Scientist: The target is a CG0192 family protein from Corynebacterium durum, and the binder is an 80-residue minibinder.

Target: MSVAEIHSTATLTPSKDEMCAQFSDIAQRLGSYRAVDPAGEVGIEVIVGESNDGRLVQLPVTYRASSDALPGEIMTIHHSVLGSRSVSYATSDTVAITEFIRLIMTGEKCADYSAGGPLFVVVGSGNSPNSTVTSPDITTYDSIHASGTIRIDGERREFSLSFPPINDTVTVNDSTLALVATQSDSSFPVAYLTLS

Starting design: SLDLEEVDEADVRLNLVFALPSKDSQEALFEAFRALRASGGRSEEIEEALAAILGENLDSFIEQLRARRAARARDDDDRI

The two are predicted to dock like this:
């Protein structure tokens, strides 16, 4: 089941707004979309907001138990119910990279939320519902890009995954691998995958 | 209820990405929206201005702004 669990009475210290101000150009947080770690251990969230210059920008992050912190940890957050959580860019997190690429290849929908909802519905653009994605190796990353290798359907491939500003226009075609935001009868890509 | 005089400009900007095919048209309508609101335009006048460009897509545009407000119930839970 791809449902992100929500605690409506929980508080975060520092807040998500404070995290966004420190680690992204987000000046006003609008919402998020999520993937679900199949193991149920890593929180995966892409925060979406508006920058001061009017761009719609993204901050992909993961939340882990402090005992599982990644070397690329950018901060810790105290969750009033769950305790301390380690935060990293999702582009640095092999669990998140694997799940995003799997969603893209399979055409599956990103997570529903147990309370509220995602900012928009996100669906992978691929058409290979049985694709397997394993063994990520992230060689370079920044806050919105990751590159490395990953095994897809038994074959090791080079990948590049990016979460660029949403209101940037990128030419797409039927073979474009992306996470696609949908709303009513319209859509636009929000994350882009290149395989080679 | 959705009040176009008070709606968050960022929500409007995002919704225009879905509604219009080009960045130039998105920006043009956004700036017209801001200008009308800054000049004291009422929700009805703002809606008419949006309708002039969005046409039959206006109702969907408004409904998506409402839905986005409802979805803003924040996912602050990183329980896993």
């Amino acid at each position: 089941m791809s449902v992100a669990e929500i605690h409506s009475t929980a508080t975060l210290t520092p807040s998500k707004d404070e995290m966004c101000a420190q680690f992204s150009d987000i000046a006003q947080r609008l919402g998020s979309y999520r993937a679900v770690d199949p193991a149920g251990e890593v929180g995966i969230e892409v925060i979406v907001g508006e920058s001061n210059d009017g761009r719609l920008v993204q901050l992909p992050v993961t939340y882990r138990a402090s005992s599982d912190a990644l070397p690329g940890e950018i901060m810790t957050i105290h969750h009033s119910v769950l305790g301390s959580r380690s935060v990293s860019y999702a582009t640095s997190d092999t669990v998140a990279i694997t799940e995003f690429i799997r969603l893209i290849m399979t055409g599956e929908k990103c997570a529903d939320y147990s309370a509220g909802g995602p900012l928009f519905v996100v669906v992978g653009s691929g058409n290979s519902p049985n694709s397997t994605v394993t063994s990520p190796d992230i060689t370079t990353y920044d806050s919105i890009h990751a590159s490395g290798t990953i095994r897809i359907d038994g074959e090791r491939r080079e990948f590049s995954l990016s979460f660029p500003p949403i209101n940037d226009t990128v030419t797409v075609n039927d073979s474009t691998l992306a996470l696609v935001a949908t709303q009513s009868d319209s859509s636009f890509p929000v994350a882009y995958l290149t395989l080679s | 209820s959705l009040d176009l005089e008070e709606v968050d400009e960022a929500d409007v900007r995002l919704n225009l990405v879905f509604a219009l095919p080009s960045k130039d048209s998105q920006e043009a309508l956004f700036e017209a929206f801001r200008a009308l609101r800054a000049s004291g335009g009422r929700s009805e006048e703002i809606e008419e201005a949006l309708a002039a460009i969005l046409g039959e897509n206006l109702d969907s545009f408004i409904e998506q702004l409402r839905a986005r407000r409802a979805a803003r119930a924040r996912d602050d839970d990183d329980r896993i």

How does it sit?

Colleague: Its first helix lies against the target, with Leu14 on target Leu56, Leu119 and Phe120, Phe18 on a patch including target Phe120 and Phe188, and Arg13 salt-bridged to target Glu50. Its fourth helix reaches target Gln183. All structures and binding changes here are computed predictions, not measurements.

Scientist: In the first round, does mutating binder aspartate 8 to asparagine make it attach better?

Colleague: Yes, it is predicted to attach better. Both side chains hydrogen-bond from a loop to target Gln28, so the contacts don't explain the gain, though a negative charge is gone. This becomes the working design.

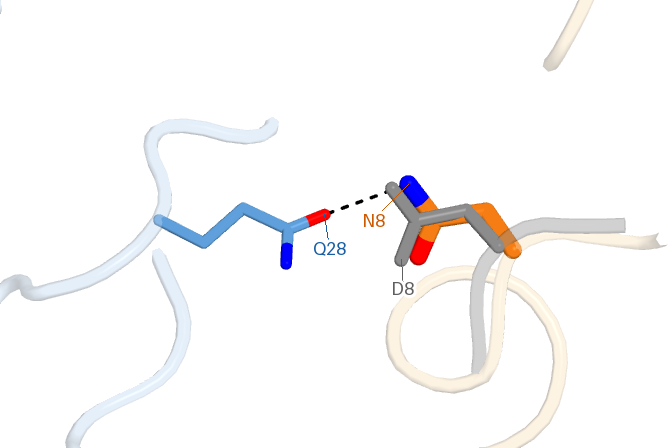
Aspartate 8 to asparagine, with the old side chain in gray, the new in orange and target Gln28 in blue. Only one of the repeated predictions is pictured each time, with dashes for its possible hydrogen bonds; the discussion ignores those that don't recur across predictions.

Scientist: Were it to carry aspartate 11 to glutamine, leucine 14 to serine and aspartate 75 to valine, how would it fare?

Colleague: Far worse, the model predicts, with no reliable placement. Both aspartates only graze the target, so I suspect the loss of Leu14's hydrophobic packing.

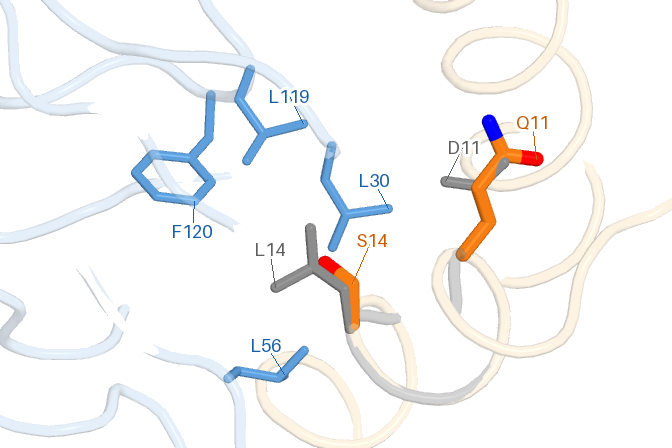
Leucine 14 to serine and aspartate 11 to glutamine, overlaid on the earlier pose near target Leu30, Leu56 and Leu119.

Scientist: Do valine 17 to tyrosine, arginine 68 to asparagine, arginine 72 to aspartate and aspartate 78 to leucine favour binding or disfavour it?

Colleague: They strongly disfavour predicted binding, and the pose becomes uncertain. Binder Arg68 normally reaches target Leu119 and Gln183, which asparagine may be too short to do, but any of the four could contribute.

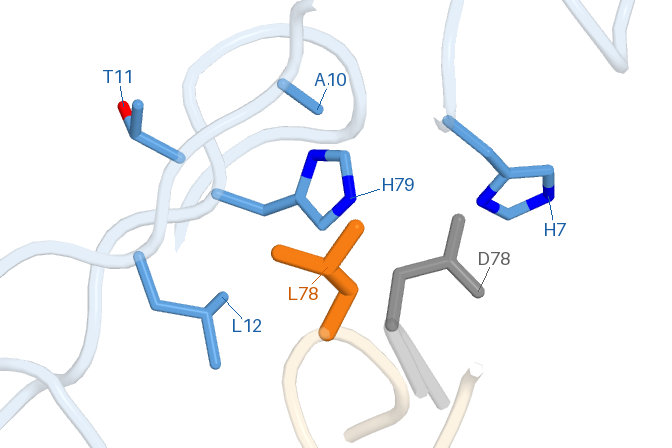
Aspartate 78 to leucine near target His7, Leu12 and His79.

Scientist: What's the effect of alanine 10 to serine, valine 17 to leucine, alanine 32 to glutamine and arginine 74 to serine?

Colleague: Strongly negative in the prediction. Binder Ala10 rests on target Leu30 and Glu50, and Val17 on target Asn167 and Phe188. Added polarity or bulk might disturb them, but there is no dependable structure to check.

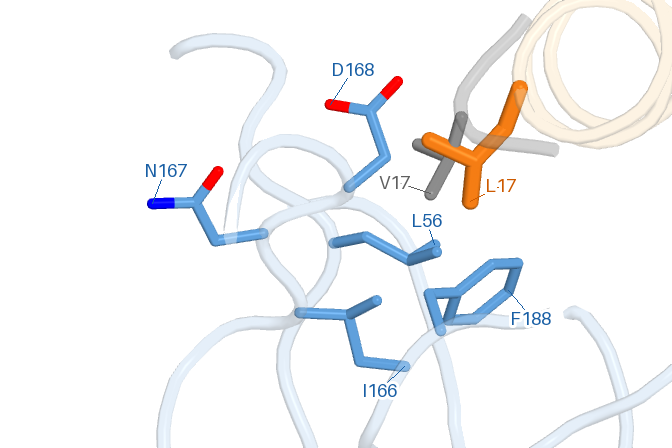
Valine 17 to leucine near target Leu56, Asn167 and Phe188.

Scientist: Does it attach better after aspartate 11 to proline, arginine 13 to phenylalanine, leucine 14 to isoleucine and aspartate 75 to leucine?

Colleague: No, it is predicted to attach far less well, with no settled pose. Phenylalanine cannot replace Arg13's salt bridge to target Glu50, and proline may distort the first helix.

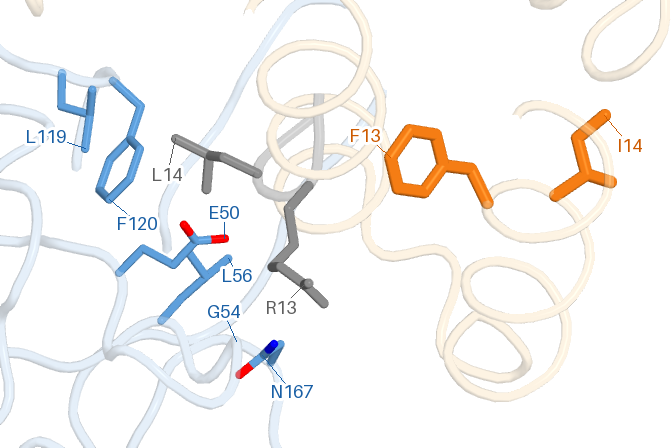
Leucine 14 to isoleucine and arginine 13 to phenylalanine, overlaid on the earlier pose near target Glu50, Leu56 and Phe120.

Scientist: How would leucine 14 to serine fare alone?

Colleague: Far worse than the working design, by prediction. This mutation is enough to leave the binder without a credible placement, probably because small, polar serine cannot cover target Leu56, Leu119 and Phe120.

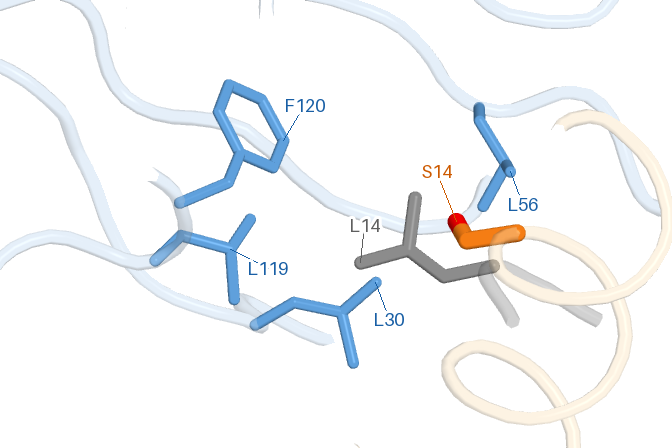
Leucine 14 to serine, overlaid on the earlier pose near target Leu56, Leu119 and Phe120.

Scientist: Does arginine 79 to phenylalanine favour binding or disfavour it?

Colleague: Neither, the model suggests. In the binder's tail, Arg79 makes a backbone hydrogen bond to target Arg34 despite their like charges. Phenylalanine instead lies against target Leu12, Tyr63 and His79. The trade seems even, and arginine stays.

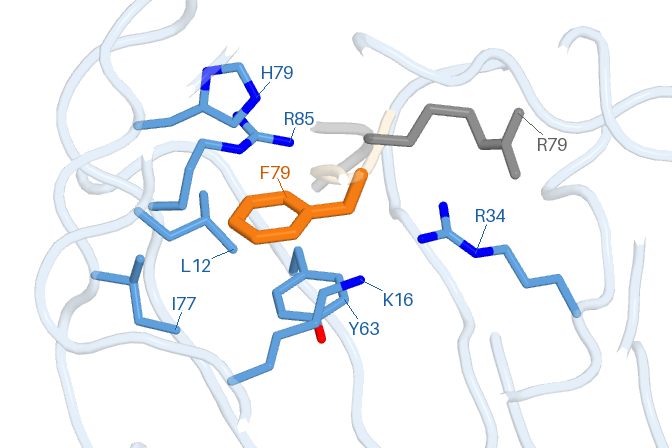
Arginine 79 to phenylalanine near target Leu12, Arg34, Tyr63 and His79.

Scientist: What's the effect of asparagine 15 to threonine, phenylalanine 18 to isoleucine, aspartate 75 to serine and arginine 79 to glutamine?

Colleague: Sharply negative, as computed, and no clear pose emerges. Isoleucine may not fill the space of Phe18's ring, and threonine may miss Asn15's hydrogen bond to target Gln183.

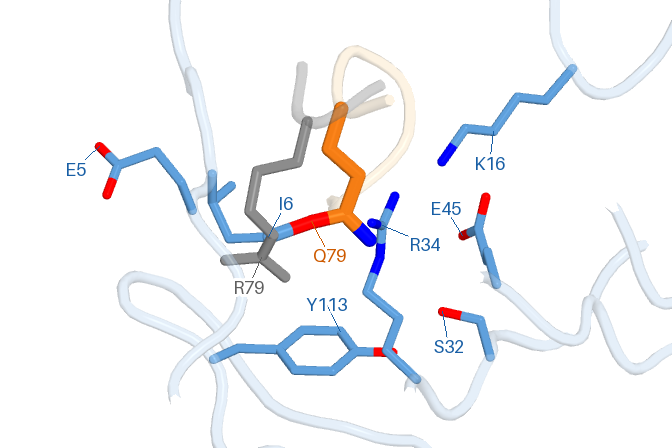
Arginine 79 to glutamine near target Lys16, Arg34 and Glu45.

Scientist: Does it attach better with alanine 10 to leucine, leucine 14 to phenylalanine, valine 17 to isoleucine and glutamine 26 to alanine?

Colleague: No, predicted attachment is far weaker, and the placement is unreliable. Three contact residues on the first helix grow at once while staying hydrophobic, so crowding is plausible.

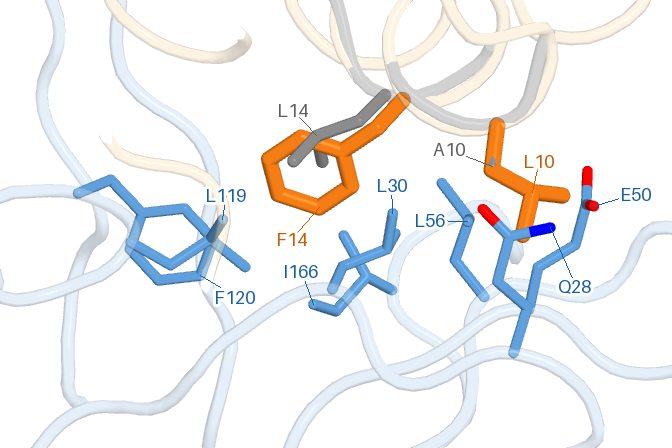
Leucine 14 to phenylalanine and alanine 10 to leucine, overlaid on the earlier pose near target Leu30, Leu56 and Phe120.

Scientist: How would it fare with alanine 10 to histidine, arginine 72 to valine and aspartate 77 to glutamate?

Colleague: It is expected to fare worse. His10 gains a hydrogen bond to target Glu50, Glu77 meets target Ile6 and Ala10, and position 72 stays peripheral. But binder Asn8 and Arg13 lose their hydrogen bonds to target Gln28 and Gly54, perhaps displaced by the larger histidine.

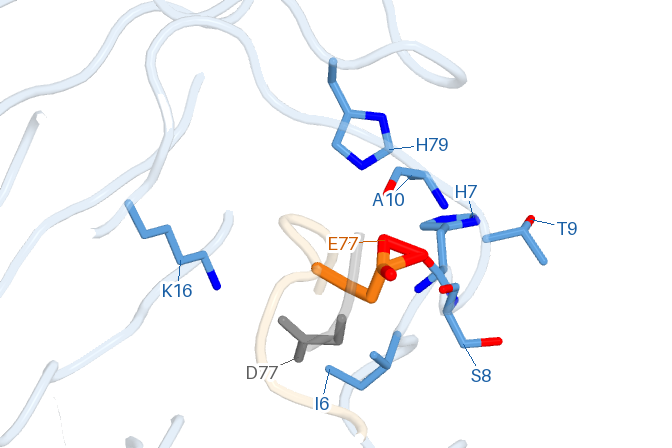
Aspartate 77 to glutamate near target Ile6, Ala10 and Lys16.

Scientist: Do glutamate 9 to proline, alanine 71 to arginine and arginine 79 to asparagine favour binding or disfavour it?

Colleague: They favour it in the prediction, and all three enter the working design. Unlike alanine, Arg71 reaches target Gly117 and hydrogen-bonds to the backbone of target Pro118 and Leu119. Asn79 keeps the backbone bond to target Arg34 without the like charge, while position 9 still makes no lasting contact. Their contributions can't be separated.

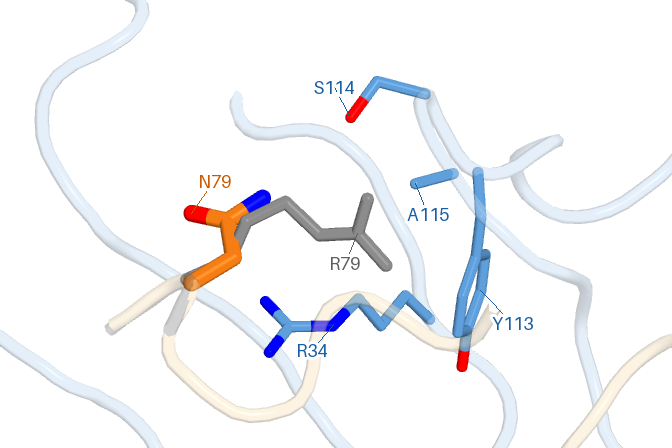
Arginine 79 to asparagine near target Arg34 and Tyr113.

Scientist: What's the effect of aspartate 11 to tyrosine, arginine 69 to glutamine, arginine 71 to leucine and arginine 74 to histidine?

Colleague: Positive, the model predicts, and all four are carried forward. Where aspartate only brushes target Leu30, Tyr11 hydrogen-bonds to its backbone and covers both it and target Leu119, plausibly extending the hydrophobic interface. Leu71 and His74 give up backbone hydrogen bonds but lie along the target loop at Gly116. Gln69 has no stable contact. Binder Arg68 gains a bond to target Leu119's backbone, while Asn15 loses its bond to target Gln183.

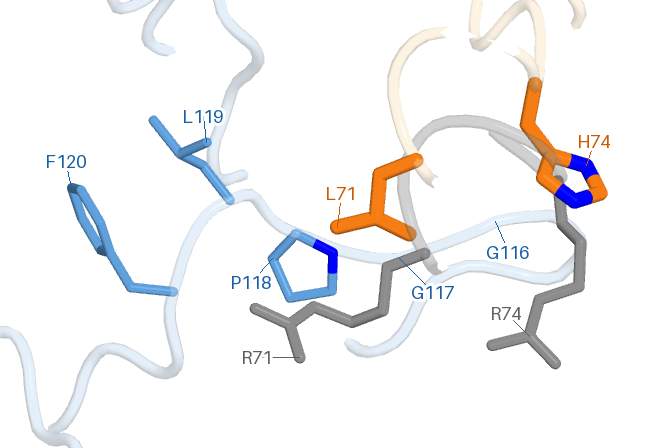
Arginine 71 to leucine and arginine 74 to histidine near target Gly116, Gly117 and Pro118.

Scientist: Does it attach better after arginine 13 to glutamine, valine 17 to lysine, glutamine 64 to glutamate and leucine 71 to valine?

Colleague: No, modelled attachment is much weaker. Gln13 loses the salt bridge to target Glu50 and the bond to target Gly54, while Lys17 brings a charge beside target Phe188. Either could be costly. Glu64 and Val71 still touch target Gln183 and Gly117, respectively.

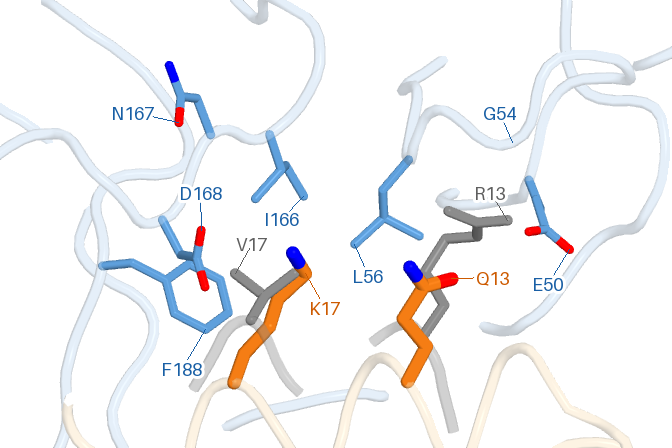
Valine 17 to lysine and arginine 13 to glutamine near target Glu50, Gly54 and Phe188.

Scientist: Were the binder to carry leucine 14 to arginine, how would it fare?

Colleague: Far worse, by prediction, with no trustworthy pose. The hydrophobic patch of target Leu56, Leu119 and Phe120 apparently suits a long, charged side chain no better than serine.

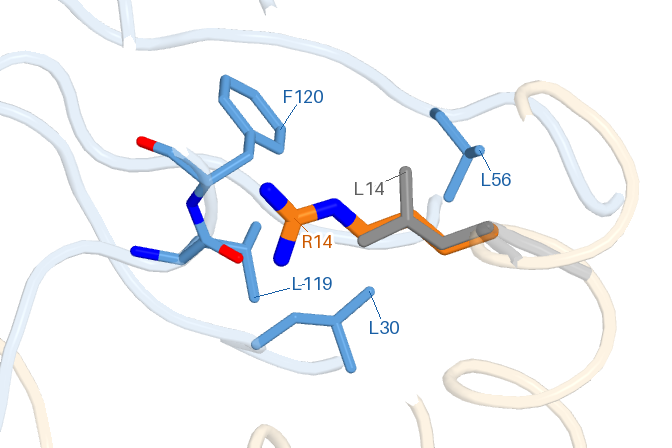
Leucine 14 to arginine, overlaid on the earlier pose near target Leu56, Leu119 and Phe120.

Scientist: Do tyrosine 11 to aspartate, leucine 71 to arginine and aspartate 77 to valine favour binding or disfavour it?

Colleague: They heavily disfavour computed binding. Arg71 recovers its hydrogen bonds, but Tyr11's hold on target Leu30 and Leu119 goes, as does the salt bridge Asp77 now makes with target Lys16. Those losses may outweigh the recovery.

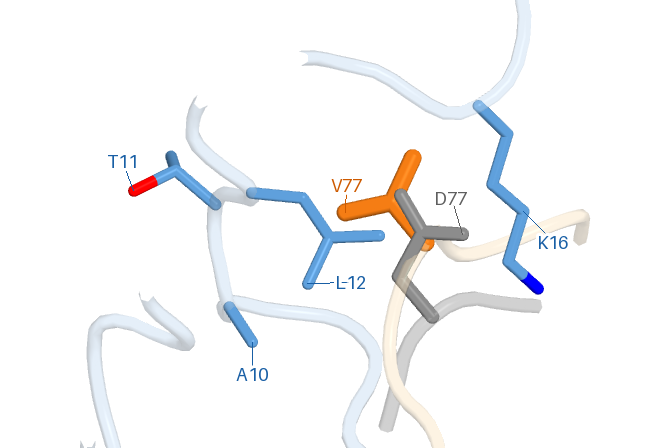
Aspartate 77 to valine near target Ala10, Thr11, Leu12 and Lys16.

Scientist: What's the effect of arginine 13 to glutamate, phenylalanine 18 to tyrosine, aspartate 76 to glutamine and isoleucine 80 to valine?

Colleague: Very negative in the model, which cannot place the binder reliably. Glu13 could repel target Glu50, and Gln76 cannot keep aspartate's salt bridges to target Lys16 and Arg29. Tyr18 adds a hydroxyl at a largely hydrophobic site, and Val80 offers less packing surface.

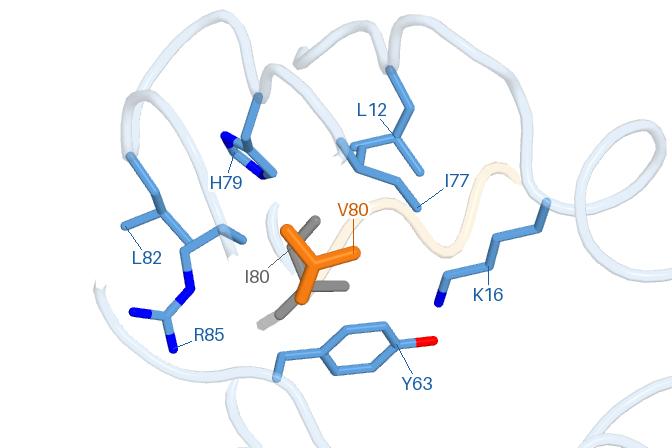
Isoleucine 80 to valine near target Leu12, Tyr63, Ile77 and Arg85.

Scientist: Does phenylalanine 18 to leucine make it attach better?

Colleague: No, it is predicted to attach far less well. Leucine still touches target Phe120, Gln183 and Phe188, but loses target Ala181 and the backbone bond to target Ser186. Binder Leu14 also slips off target Phe120. The ring's size and shape seem to matter beyond hydrophobicity.

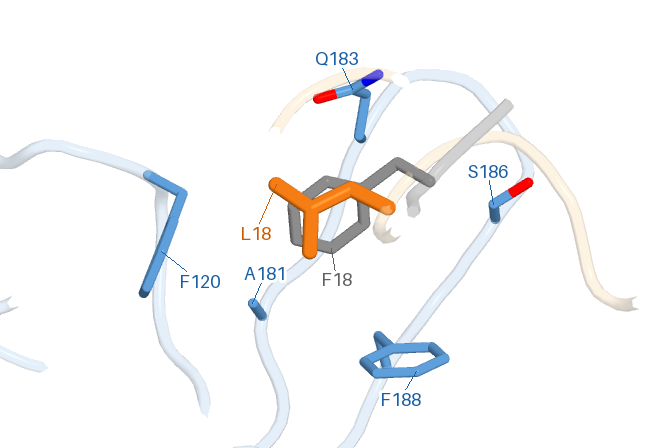
Phenylalanine 18 to leucine near target Phe120, Ala181, Ser186 and Phe188.

Scientist: How would valine 17 to tyrosine fare alone?

Colleague: Worse than the working design, the model predicts. Tyrosine trades target Asn167 for Leu56 and Phe188, while binder Arg13 loses contact with target Gly54 and Leu56. The ring may be crowding its neighbour one helical turn away.

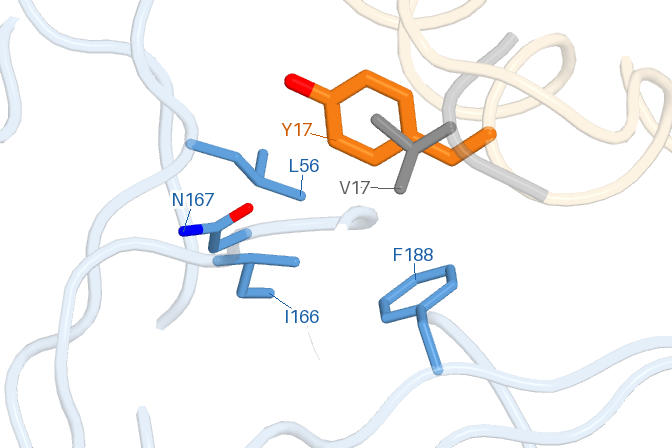
Valine 17 to tyrosine near target Leu56, Asn167 and Phe188.

Scientist: Which design is best overall?

Colleague: The one from round twelve, predicted to bind far better than the start, with a confidently modelled interface. It carries Asn8, Pro9, Tyr11, Gln69, Leu71, His74 and Asn79.

Final design: SLDLEEVNPAYVRLNLVFALPSKDSQEALFEAFRALRASGGRSEEIEEALAAILGENLDSFIEQLRARQALRAHDDDDNI

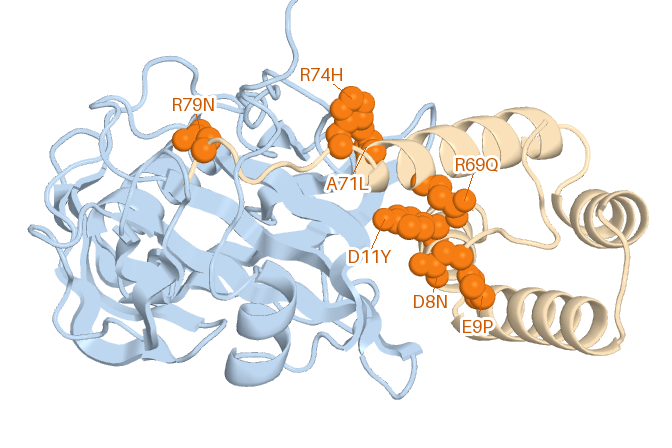
The final complex, with the target in pale blue, the binder in pale orange and side chains that differ from the start as orange spheres.

Scientist: What does this target want from a binder?

Colleague: The predictions favour a closely fitted first helix, with leucine at 14 and phenylalanine at 18 around target Phe120, compact valine at 17, and asparagine over aspartate in the preceding loop at 8. Single mutations support each. Combined mutations suggest, less firmly, alanine at 10, tyrosine at 11 over target Leu30, and arginine at 13 facing target Glu50.

Further along, the favoured design sets Arg68 and Leu71 against the target loop from Gly116 to Leu119. Its tail pairs Asp76 and Asp77 with target Lys16, keeps a neutral residue beside target Arg34, and tucks Ile80 against target Leu12 and Tyr63. The predictions argue against polarity or charge at 14, shrinking the ring at 18, adding bulk at 10 or 17, and giving up the salt bridges.